# Mutating a nanobody against BolA-like protein 3

A histidine on a helix of BolA-like protein 3, close to the edge of a β-sheet, marked the site of this study. The starting nanobody reached it with all three complementarity-determining regions (CDRs). CDR1 and CDR2 lay against the helical part of the site, while CDR3 ran alongside a strand. All structures and effects on binding described here came from calculation, with no experimental measurement.

Target sequence: MSTSCTCIGCISPLQRCLSTQTDGEVRIAKVLREKFPSASSLKVTDISGGCGAMYEIHIESSEFQGKKTVQQHQLVNQALKEEIQGMHGLRIFTGVPNQ

Starting nanobody: QVQLQESGGGLVQAGGSLRLSCAASGSIYRIDYMGWYRQAPGKEREFVAGIIYFGITKYADSVKGRFTISRDNAKNTVYLQMNSLKPEDTAVYYCAVRASENEFYYGMGPRGMDYWGQGTQVTVSS

Residues are numbered sequentially along each chain, without an antibody numbering scheme. Each trial mutated the template, meaning the best design so far, and was compared with it.

## Phe104Pro

The nanobody's Phe104, in CDR3, packed against target His73, Asn77 and Ile92 and formed a main-chain hydrogen bond with Ile92. Its mutation to proline was computed to be unfavorable. No reliable binding pose emerged. Proline lacks both the aromatic ring and the backbone NH, so it probably compromised packing and strand pairing together.

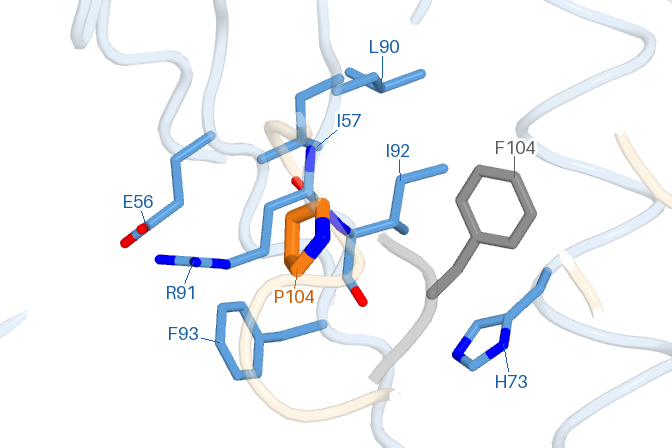
Phe104Pro overlaid on the template pose near target His73 and Ile92, with the old side chain gray, the new one orange and target residues blue. In every panel, a dashed line is a polar contact in that particular model; the text goes by what most predictions agree on, which may be fewer bonds.

## Tyr105Pro

Next along CDR3, Tyr105 rested on target Arg91. Proline here was likewise computed to be unfavorable, and the complex could not be modelled with confidence. Both neighbors of this position hydrogen-bonded to the target's backbone, an arrangement that a rigid proline may have distorted.

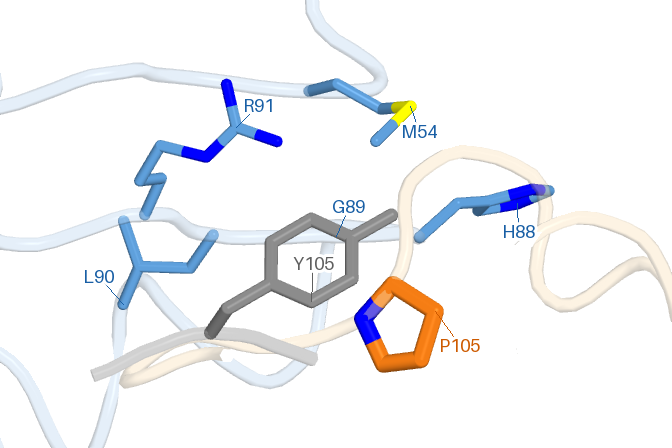
Tyr105Pro overlaid on the template pose near target Met54 and Arg91.

## Met108Ile

Met108 of CDR3 lay against target His88 and shared a backbone hydrogen bond with it. The change to isoleucine was computed to be neutral. Both contacts survived, suggesting that either hydrophobic side chain could serve, although the nanobody's Arg98 now sat near the like charge of target Arg91. The template kept methionine.

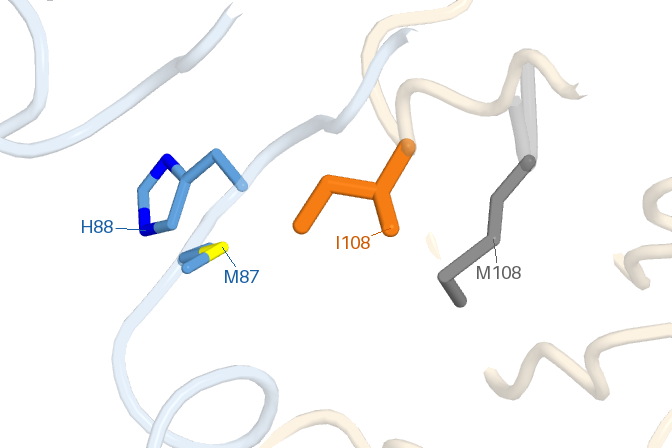
Met108Ile beside target Met87 and His88.

## Tyr106His

Tyr106 of CDR3 covered target Gly89 and Leu90, pairing with the main chain of Leu90. Histidine was computed to be unfavorable and left the pose uncertain. Its smaller, more polar ring was probably a poorer cover for this nonpolar patch.

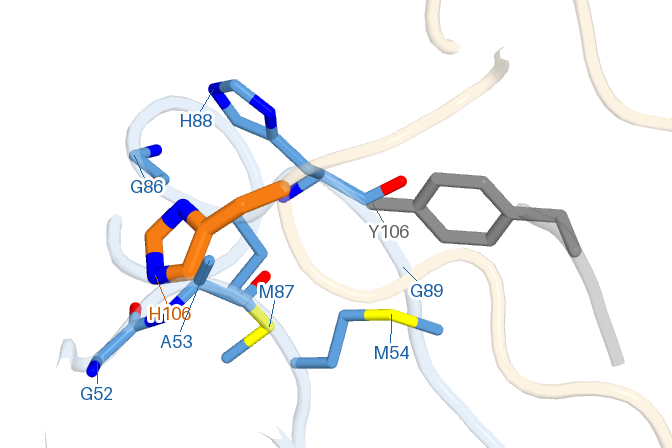
Tyr106His overlaid on the template pose near target Met87, His88 and Gly89.

## Tyr105Trp

This trial enlarged the ring that the nanobody's Tyr105 placed against target Arg91. The computed effect was neutral, and tyrosine stayed. Tryptophan also packed on Arg91, so the extra ring area apparently found little more to do.

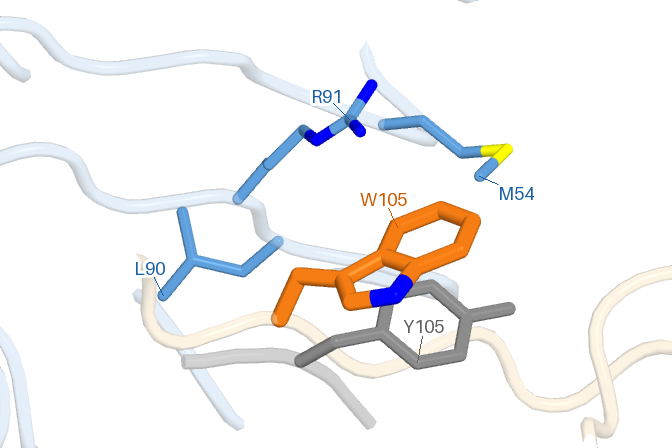
Tyr105Trp with target Met54, Leu90 and Arg91.

## Phe104Leu

Leucine replaced the nanobody's ring at position 104, which had touched target His73, Asn77 and Ile92. The mutation was computed to be unfavorable, with no dependable pose. Since leucine retains a normal backbone and a nonpolar side chain, the result pointed to a need for the size or flat face of an aromatic ring.

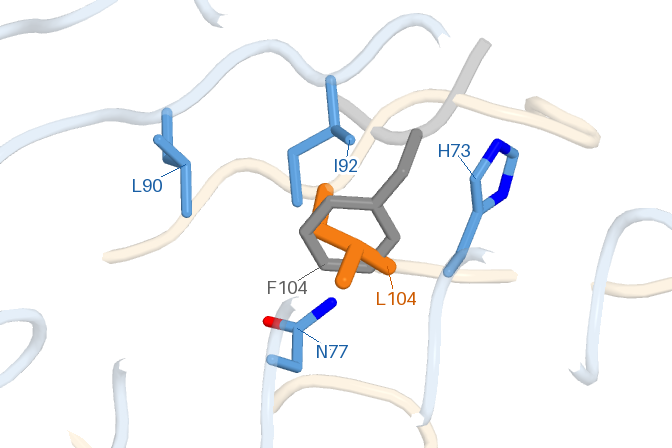
Phe104Leu overlaid on the template pose among target His73, Asn77, Leu90 and Ile92.

## Tyr106Asp

A negative charge took the place of the CDR3 tyrosine lying over target Gly89 and Leu90. Aspartate was computed to be unfavorable, and no convincing complex formed. It offered little packing surface, and stripping water from a carboxylate at such a patch would be costly.

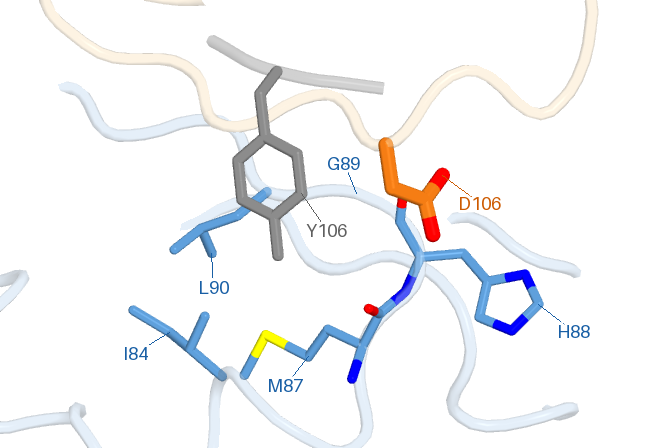
Tyr106Asp overlaid on the template pose near target Ile84, Gly89 and Leu90.

## Arg30Phe

In CDR1, Arg30 packed on target Val70 and hydrogen-bonded to His73. Phenylalanine was computed to be neutral and was not retained. It kept the Val70 contact but lost the hydrogen bond. CDR3 also shifted: Asn102 paired with the backbone of target Ile92 and Phe104 with that of Leu90, while Glu103 left target Phe93 and Phe104 left Asn77. These gains and losses may have cancelled.

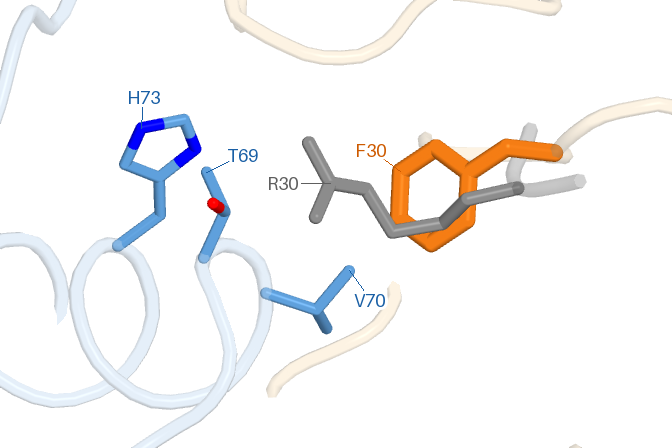
Arg30Phe beside target Thr69, Val70 and His73.

## Tyr105Phe

Removing the hydroxyl from the nanobody's Tyr105, the partner of target Arg91, was computed to be neutral. Phenylalanine held that contact and also reached target Met54, but was not adopted. With three aromatic residues performing alike, the hydroxyl appeared dispensable.

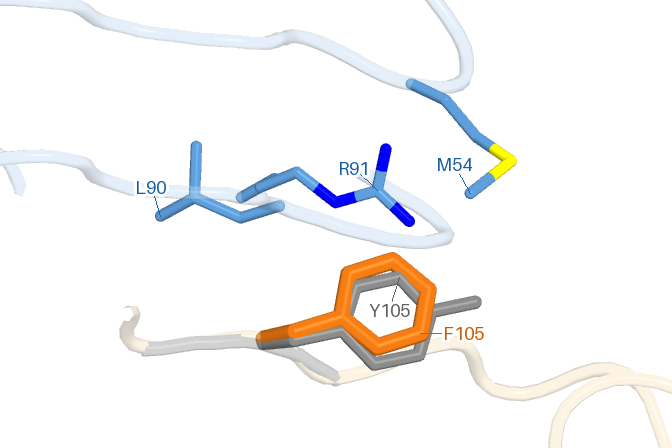
Tyr105Phe with target Met54, Leu90 and Arg91.

## Tyr106Ser

Serine preserved a hydroxyl at nanobody position 106 while removing the ring that covered target Gly89 and Leu90. This was computed to be unfavorable, again without a trustworthy pose. Histidine, aspartate and serine are all smaller and more polar than tyrosine, which suggested that its broad ring was what mattered.

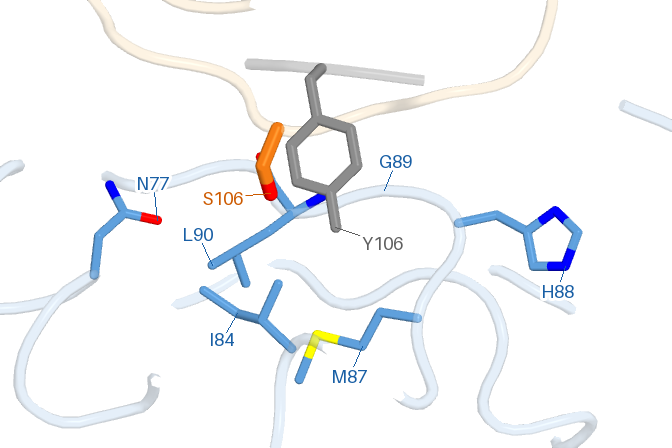
Tyr106Ser among target Asn77, Ile84, Gly89 and Leu90.

## Ile52Leu

Ile52 of CDR2 only grazed target Ile84. Its isomer leucine was computed to be neutral, leaving the template unchanged. Leucine brushed both Asn77 and Ile84, contacts probably too light to matter. Elsewhere, the nanobody's Tyr106 gained packing on target His88, and its Arg98 approached the similarly charged target Arg91.

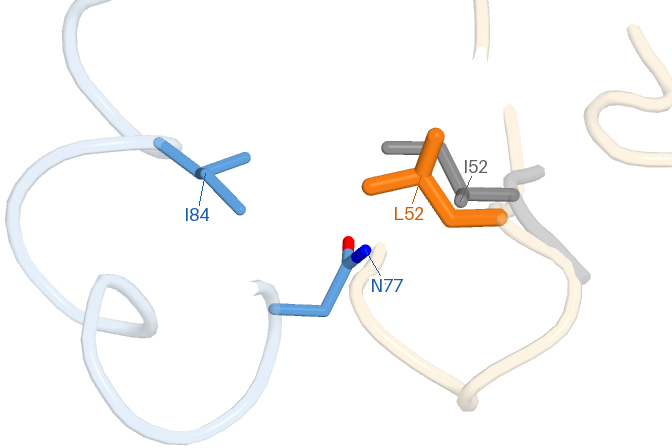
Ile52Leu near target Asn77 and Ile84.

## Thr57Ser

Thr57, also in CDR2, made marginal contact with target Gln85. Shortening it to serine was computed to be neutral, and threonine remained. The contact was just as faint afterwards, implying that the methyl group contributed little.

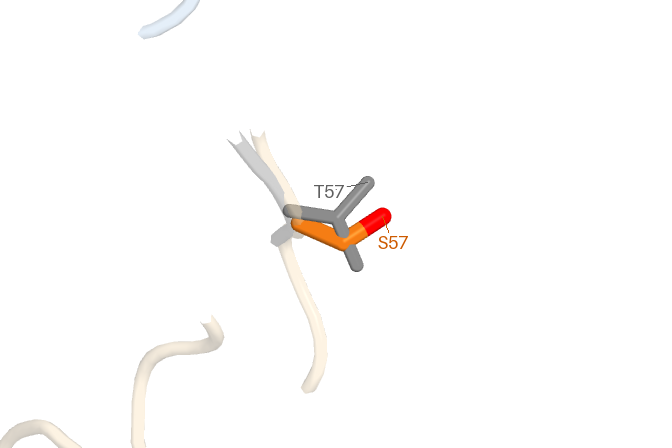
Thr57Ser, with no target residue close enough to be drawn.

## Phe104Tyr

This mutation added a hydroxyl to the CDR3 ring that packed on target His73, Asn77 and Ile92. It was computed to be strongly favorable, and the variant became the template. Tyr104 still packed on His73 and Ile92 and now also hydrogen-bonded to His73. Its backbone partner switched from Ile92 to Leu90, with the nanobody's Asn102 taking over at Ile92.

In CDR2, Ile56 gained contact with target Asn77, and the backbone of Thr57 bonded to Gln85. Three contacts were lost, those of nanobody Arg30, Lys58 and Glu103 with target Val70, the Ile84 backbone and Phe93, respectively. A similar CDR3 shift had accompanied Arg30Phe without benefit, so the new bond to His73 was the likelier source of the gain.

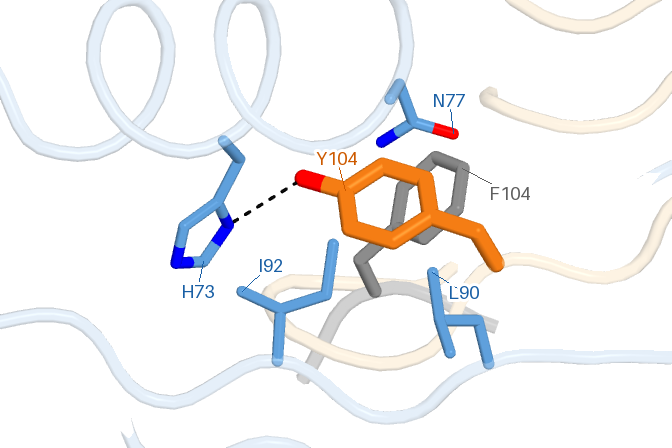
Phe104Tyr in the new pose, among target His73, Asn77, Leu90 and Ile92.

## Ile56Arg

Ile56 of CDR2 now packed against target Asn77 and Ile84. Arginine was computed to be strongly unfavorable and yielded no well-defined pose. A long, charged side chain probably suited the nonpolar Ile84 poorly, and target Lys81 on the same helical surface may have repelled it.

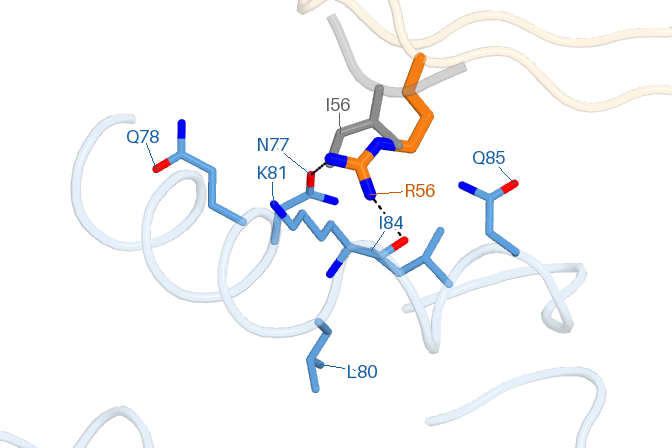
Ile56Arg near target Asn77, Lys81 and Ile84.

## Thr57Asn

In the Tyr104 template, the nanobody's Thr57 hydrogen-bonded through its backbone to target Gln85. Asparagine was computed to be favorable and was carried forward. It made the same bond, so the contacts did not explain the improvement. An effect on the shape of CDR2 was one possibility.

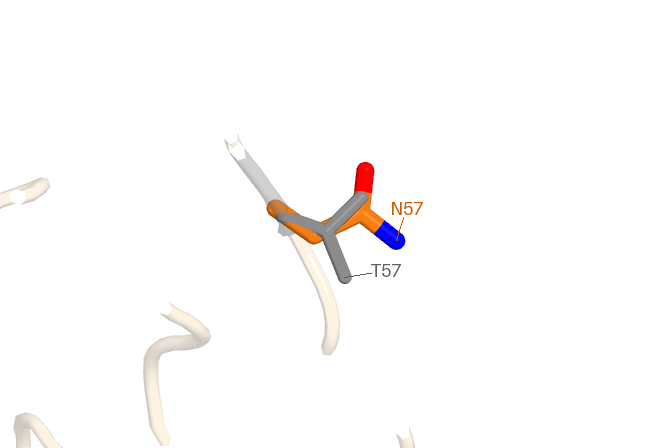
Thr57Asn, with no target residue within drawing range.

## Gly112Arg

Gly112 of CDR3 had no persistent contact with the target. Its replacement by arginine was computed to be strongly unfavorable. Arginine made no lasting contact either, leaving the cause unclear. Glycine permits backbone angles that other residues resist, and the loop may have needed that freedom.

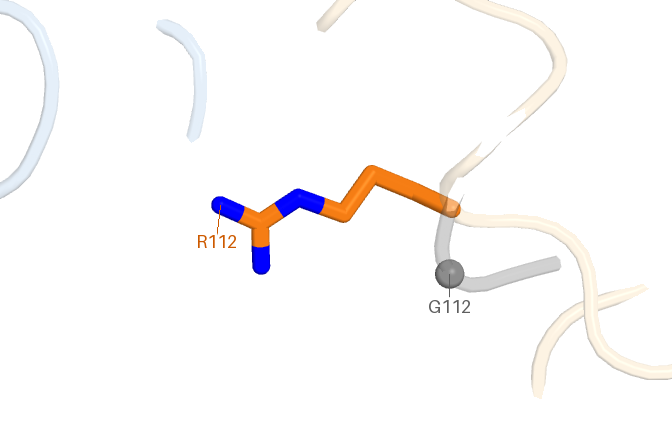
Gly112Arg, with no target residue near enough to appear.

## Ile56Arg in the Asn57 template

With Asn57 beside it, the nanobody's Ile56 packed on target Asn77, Gln78 and Ile84. Arginine was once more computed to be strongly unfavorable, with no credible pose. The same result in both backgrounds supported a mismatch of charge or size with this helical surface.

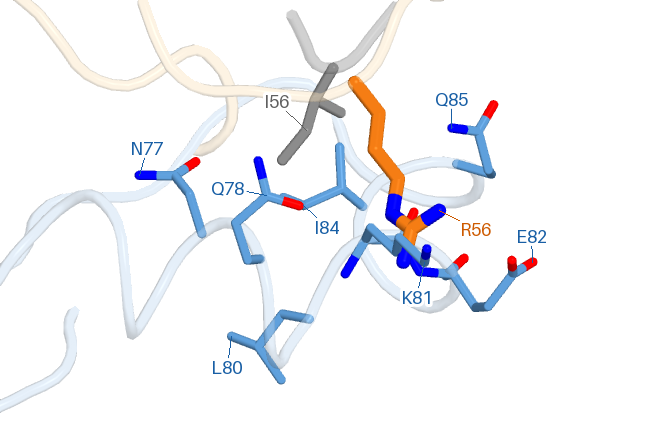
Ile56Arg overlaid on the template pose near target Asn77, Gln78, Lys81 and Ile84.

## Gly109His

Gly109 of CDR3 likewise had no stable partner on the target. Histidine was computed to be strongly unfavorable. It found no partner of its own, while the nanobody's Ile56 lost target Asn77 and its Arg30 regained Val70. These small shifts hardly accounted for the penalty, which may have reflected strain in the loop.

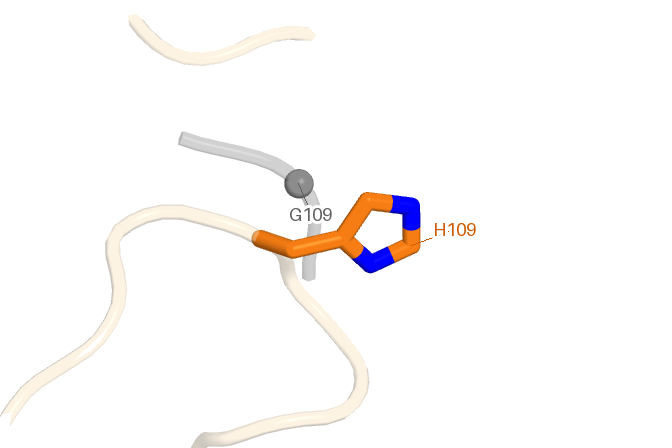
Gly109His in the new pose, with no target residue close enough to be shown.

## The resulting design

The best design carried Thr57Asn + Phe104Tyr. It was computed to be far more favorable than the starting nanobody, although its interface was predicted with only moderate confidence.

Final nanobody: QVQLQESGGGLVQAGGSLRLSCAASGSIYRIDYMGWYRQAPGKEREFVAGIIYFGINKYADSVKGRFTISRDNAKNTVYLQMNSLKPEDTAVYYCAVRASENEYYYGMGPRGMDYWGQGTQVTVSS

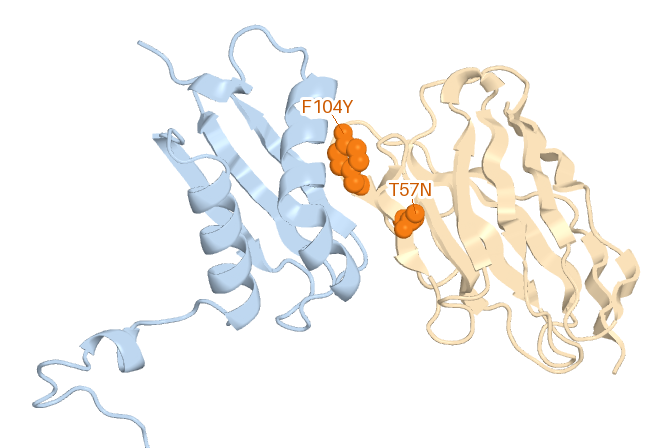
The final complex, with the target pale blue, the nanobody pale orange and the mutated side chains as orange spheres.

## What the target wants from a binder

The predictions favored a CDR3 that paired with the target's main chain, in the final model through Asn102, Tyr104 and Tyr106 bonding to target Ile92, Leu90 and His88. Position 104 called for an aromatic ring, best of all a tyrosine able to both pack on and hydrogen-bond to target His73. Position 106 also favored tyrosine, which in that model covered target Ile84, Met87, Gly89 and Leu90 and bonded to Asn77.

On the helical side, the models placed the nanobody's Phe54 over target Val70, His73, Gln74 and Asn77, and its Lys58 against the backbone of Gln85 and Met87, though neither was mutated. They preferred nonpolar isoleucine to arginine at position 56, next to target Ile84, and asparagine to threonine at 57. Nanobody positions 30, 52 and 108 tolerated the hydrophobic replacements tried, and 105 accepted other aromatic rings.

The predictions argued against proline at nanobody positions 104 and 105, leucine at 104, smaller polar residues at 106 and arginine at 56. They also favored keeping Gly109 and Gly112, where bulky replacements were costly even though neither glycine steadily touched the target.